Biochemist: The target is a bacterial HMA domain-containing protein: MGETISFEVSGMTCQNCVRHVGTALRKIPGVRDVEVNLDQGTARVMLAEGKAGEATAGAMLAAIQDAGYEAKVL

The starting nanobody, numbered sequentially like the target, is: QVQLVETGGGLVQAGGSLRLSCAASGNLSSDAVLGWYRQAPGKQRELVAAINSAGITAYADSVQGRFTISRDNAKNAVYLQMNSLTPEDTAVYFCNAEDYPSDYTEEPDNYWGQGTQVTVSS

Where do they meet?

Structural biologist: CDR3 lies along a target helix bearing N16, R19, H20, T23 and K27, with CDR1 also reaching K27. CDR2 and the framework meet target P29 and the stretch from G50 to E54. All structures and binding effects here are computed estimates, not measurements.

Biochemist: I only have budget for improvements. Does D31→E + A58→M qualify?

Structural biologist: It doesn't; predicted binding is flat. In CDR1, E31 keeps the salt bridge to target K27. In CDR2, M58 reaches beyond target P29 to G30 and K51, but binder D61 loses target G50, perhaps cancelling the gain.

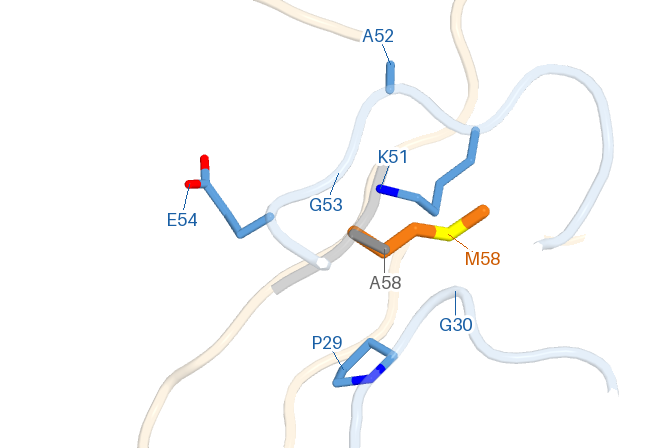
A58→M near target P29, G30 and K51, with the old side chain gray, the new one orange and target residues blue. Here and below, any dashes link polar atoms that lie close in one sampled model; the description keeps to bonds found in a majority of the models.

Biochemist: What does V33→D + D103→Q do to binding?

Structural biologist: It weakens predicted binding sharply, leaving no reliable pose. Binder V33 packs against target K27 and D103 pairs with its charge, so moving the carboxylate from CDR3 to CDR1 may spoil both interactions.

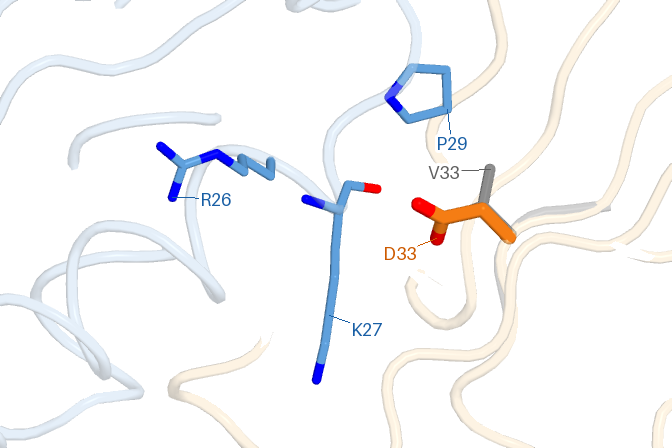
V33→D near target R26, K27 and P29.

Biochemist: Is T57→D + A58→V + Y100→L + D103→L favourable or unfavourable?

Structural biologist: Strongly unfavourable in the prediction, with no dependable placement. Leucines replace the ring lying on target T23 and K27 and the acid pairing with K27, though four mutations obscure the cause.

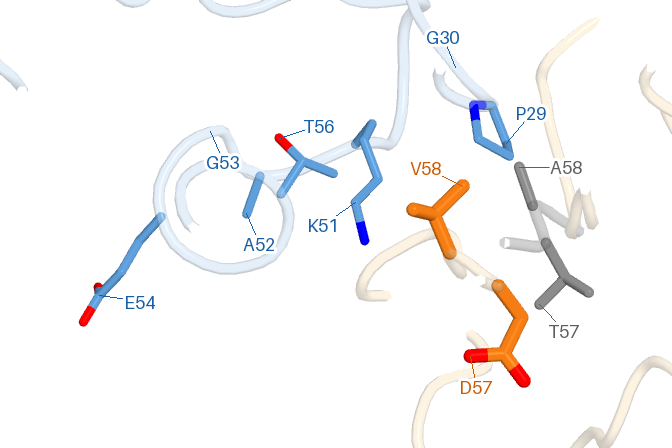
A58→V + T57→D near target P29 and E54.

Biochemist: Does D103→T + Y104→L leave binding unchanged?

Structural biologist: No, predicted binding falls steeply and the pose becomes uncertain. CDR3 gives up both its charge partner for target K27 and the ring covering N16, R19 and H20.

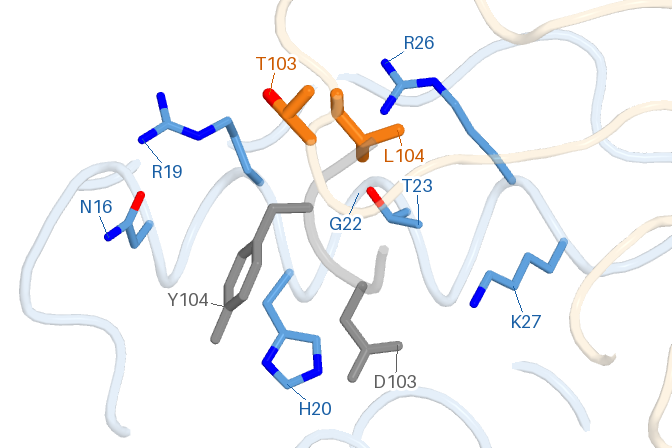
Y104→L + D103→T near target N16, H20 and K27.

Biochemist: What does S102→G + T105→D do to affinity?

Structural biologist: It greatly reduces predicted affinity. Binder S102 only grazes target T23, and T105 bonds to it through backbone, so contacts explain little. Glycine might loosen the loop.

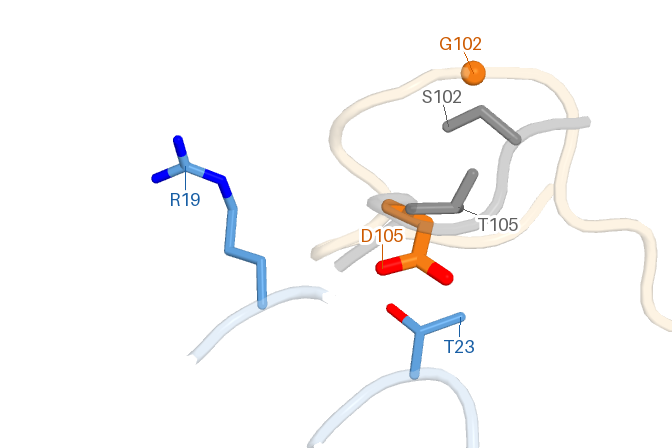
T105→D + S102→G near target R19 and T23.

Biochemist: With N52→Q + Y104→P, should we expect improvement?

Structural biologist: No, expect a large decline, without a credible pose. Binder N52 hydrogen-bonds to the backbone of target K27, where glutamine may be too long. Proline removes the aromatic ring at 104 and constrains CDR3.

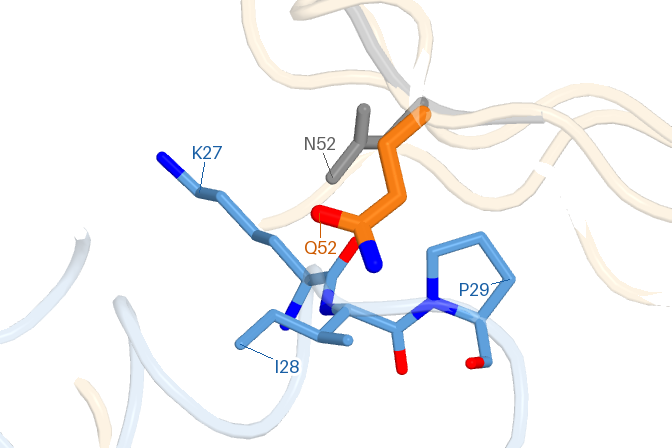
N52→Q near target K27, I28 and P29.

Biochemist: Does S102→D + E106→L earn a place in my budget?

Structural biologist: It doesn't; predicted binding is level. Binder D102 stays peripheral, while L106 trades a salt bridge with target R19 for packing on R19 and G22. That salt bridge appears dispensable.

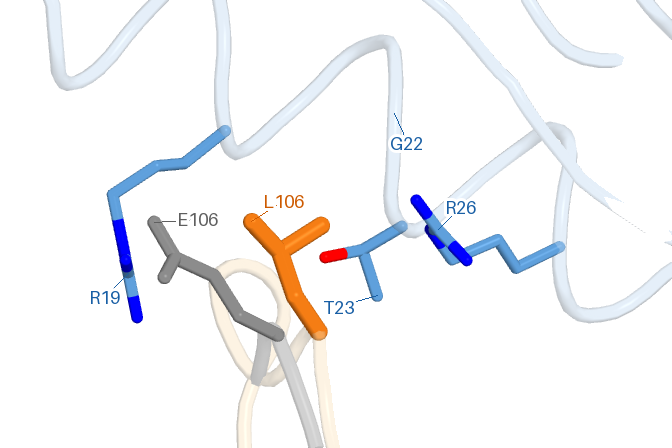
E106→L near target R19 and G22.

Biochemist: How does T57→N + A58→L affect binding?

Structural biologist: Predicted binding holds steady. Binder L58 packs on target P29 as alanine does. CDR2 loses its hydrogen bonds to target E54 and A52 while binder Y100 gains R26, suggesting those CDR2 bonds are replaceable. The parent sequence is still the starting one.

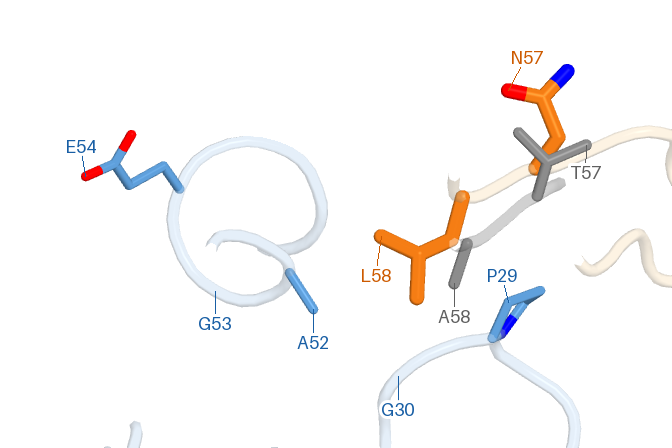
A58→L + T57→N near target P29 and E54.

Biochemist: Is D31→T + T57→L + Y59→D + Y104→W favourable?

Structural biologist: It is predicted to be very unfavourable, with no trustworthy pose. Binder D31's salt bridge to target K27 goes, and tryptophan may crowd N16 and H20. Positions 57 and 59 bond through backbone, so their role is unclear.

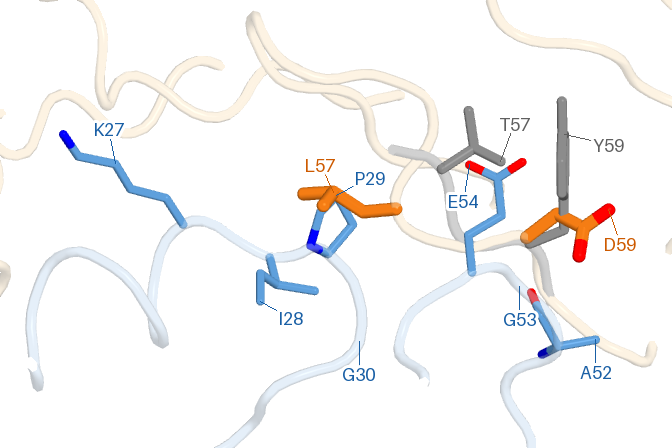
T57→L + Y59→D near target P29, A52 and E54.

Biochemist: Does Y100→W + E106→L leave binding unchanged?

Structural biologist: No, predicted binding goes up, and this becomes the parent sequence. Binder W100 keeps target T23 and K27 and adds R26, which L106 also reaches. Since L106 is neutral alongside D102, I suspect the broader ring, which suits the long stems of arginine and lysine, but no design isolates it.

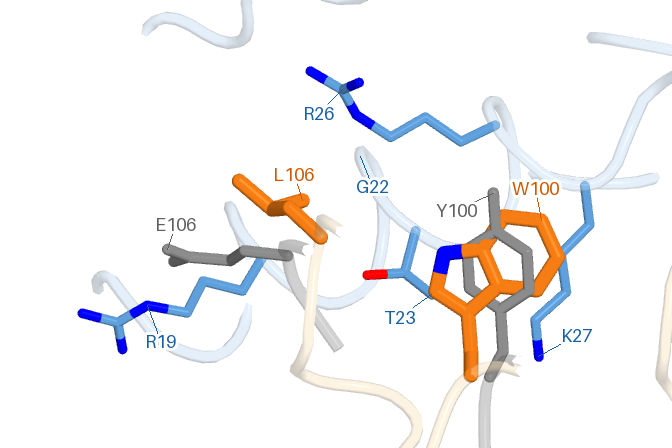
E106→L + Y100→W near target T23, R26 and K27.

Biochemist: What does D103→R + L106→I do to affinity?

Structural biologist: It cuts predicted affinity severely, and the placement is unreliable. Arginine puts a positive charge where aspartate pairs with target K27. Isoleucine's branching may also fit less well against target G22.

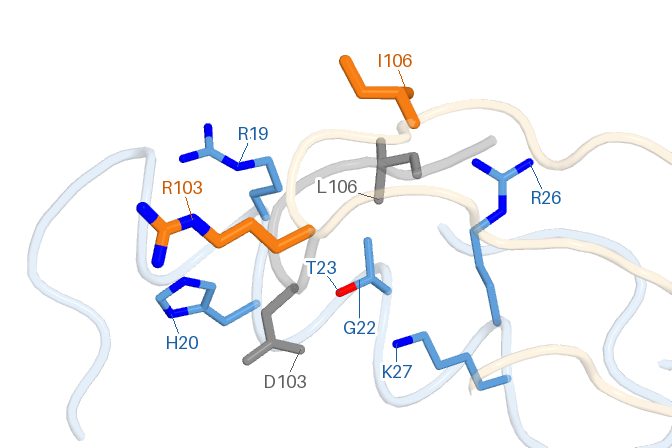
L106→I + D103→R near target G22 and K27.

Biochemist: Should we expect improvement from V33→I + T57→D + S102→D + Y104→F?

Structural biologist: Yes, improvement is expected, and all four enter the parent sequence. Binder I33 extends from target K27 to P29, plausibly adding hydrophobic packing. F104 keeps target N16 and H20 but releases R19, while D57 and D102 make only glancing contact. Binder N52 loses its hydrogen bond to K27. Credit can't be divided.

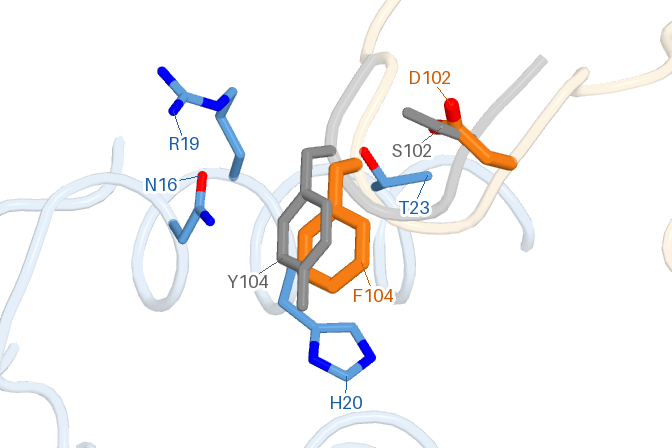
Y104→F + S102→D near target N16, H20 and T23.

Biochemist: Does D31→E + N52→Y + W100→Q + L106→T qualify for my budget?

Structural biologist: It doesn't; predicted binding drops heavily, with no convincing pose. Smaller polar residues replace binder W100 and L106, probably weakening the packing around target T23 and R26. Tyrosine may also crowd target P29.

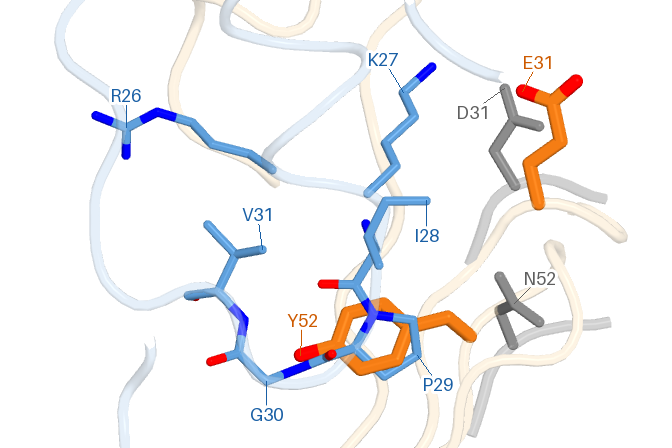
N52→Y + D31→E near target K27 and P29.

Biochemist: What does N52→K + F104→K do to binding?

Structural biologist: It greatly weakens predicted binding, leaving the pose doubtful. Lysines replace the residues packing on target P29 and on N16 and H20. A surface already bearing R19, R26 and K27 may repel them.

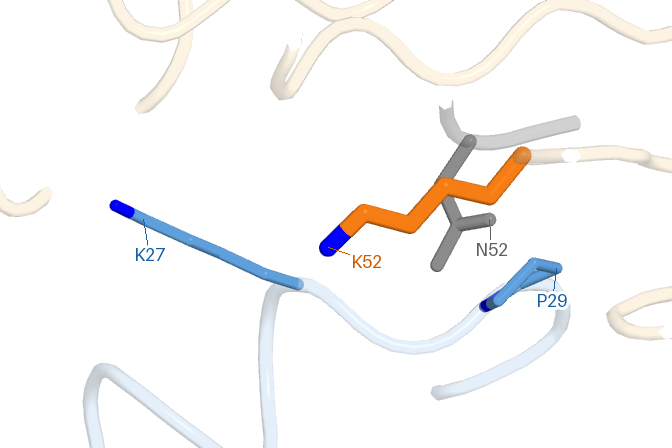
N52→K near target K27 and P29.

Biochemist: Is I51→T + L106→Y favourable or unfavourable?

Structural biologist: Favourable in the prediction, giving a new parent sequence. Binder Y106 keeps packing on target G22 and R26 and reaches a strand, touching V34 and hydrogen-bonding to target D33 and the V34 backbone. Its own backbone bonds to T23, and binder E98 replaces E107 as R26's salt-bridge partner. Position 51 only brushes target P29 either way, so tyrosine is the likelier contributor.

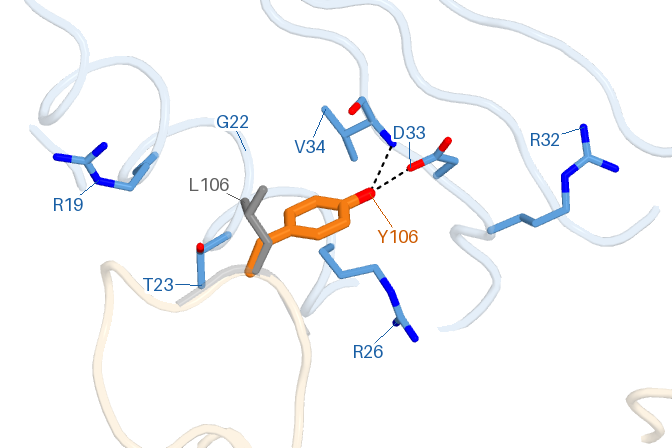
L106→Y near target G22, R26, D33 and V34.

Biochemist: Does F104→D + T105→A leave binding unchanged?

Structural biologist: No, predicted binding goes far down. Binder D104 scarcely meets the target, forfeiting the ring's packing on N16 and H20, and E98 loses target R26. A backbone bond from A105 to target T23 apparently can't compensate.

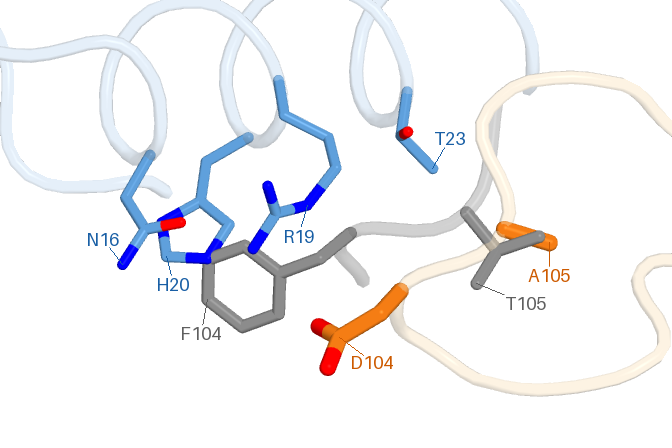
F104→D + T105→A near target N16, H20 and T23.

Biochemist: What does I56→E + P108→Y do to affinity?

Structural biologist: It lowers predicted affinity drastically, with no secure pose. Binder I56 packs on target P29 and A59, a nonpolar patch ill suited to a charge. P108 hardly contacts the target but may shape CDR3.

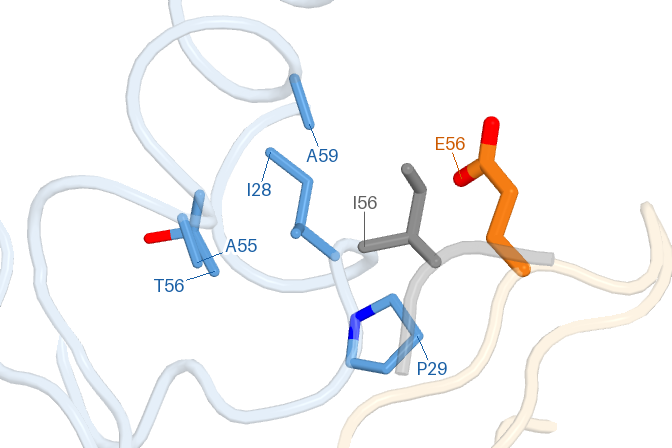
I56→E near target P29 and A59.

Biochemist: Should I33→H + D103→S improve the binder?

Structural biologist: No, expect a steep decline and an uncertain pose. Histidine may pack less well than isoleucine on target K27 and P29, and serine cannot keep the K27 salt bridge.

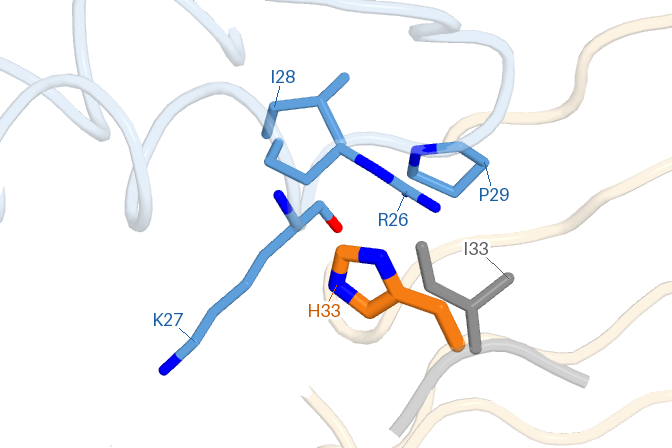
I33→H near target K27 and P29.

Biochemist: Does I56→A + Y106→G make my budget?

Structural biologist: It doesn't; predicted binding is far weaker, with no reliable placement. Alanine offers less surface to target P29 and A59, and glycine removes the ring and hydroxyl reaching target D33 and V34.

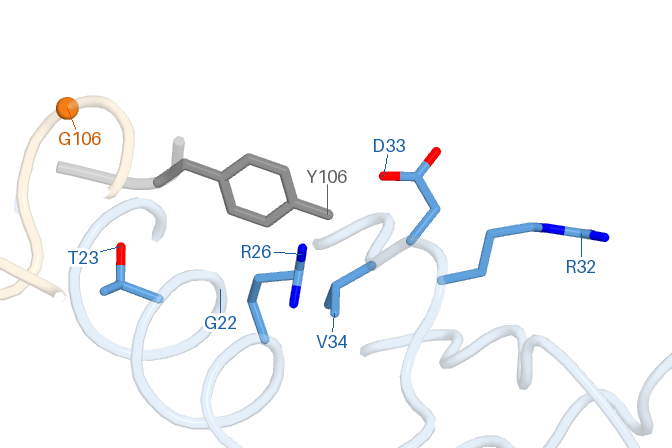
Y106→G near target R26, D33 and V34.

Biochemist: Which design is best overall?

Structural biologist: The one carrying V33→I + I51→T + T57→D + Y100→W + S102→D + Y104→F + E106→Y. It has a confidently modelled interface and far better predicted binding than the start: QVQLVETGGGLVQAGGSLRLSCAASGNLSSDAILGWYRQAPGKQRELVAATNSAGIDAYADSVQGRFTISRDNAKNAVYLQMNSLTPEDTAVYFCNAEDWPDDFTYEPDNYWGQGTQVTVSS

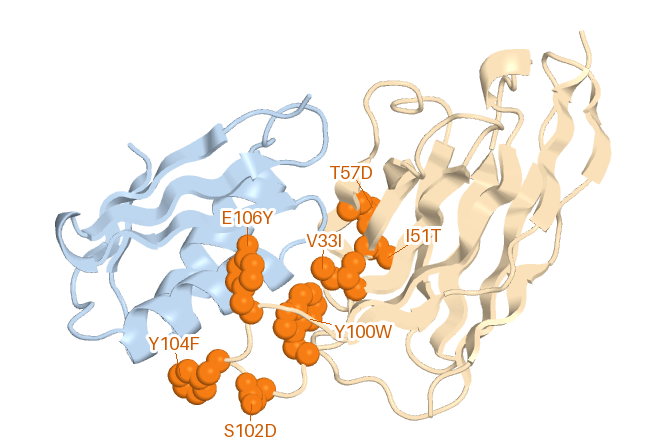
The final complex, target pale blue and binder pale orange, with side chains that differ from the start as orange spheres.

Biochemist: What does this target want from a binder?

Structural biologist: The predictions favour aromatic CDR3 residues along the target helix: tryptophan at binder 100 over T23, R26 and K27, phenylalanine at 104 against N16 and H20, and tyrosine at 106 reaching D33 and V34. They favour acids at binder 31 and 103 for target K27 and at 98 for R26, plus isoleucines at binder 33 and 56 around target P29. Binder 57 and 58 look more tolerant.

They disfavour adding positive charge near the basic helix, shrinking or charging those packing residues, and enlarging binder N52. Every design replacing binder D103 is predicted to fare far worse. Each also changes something else, so these preferences remain inferences.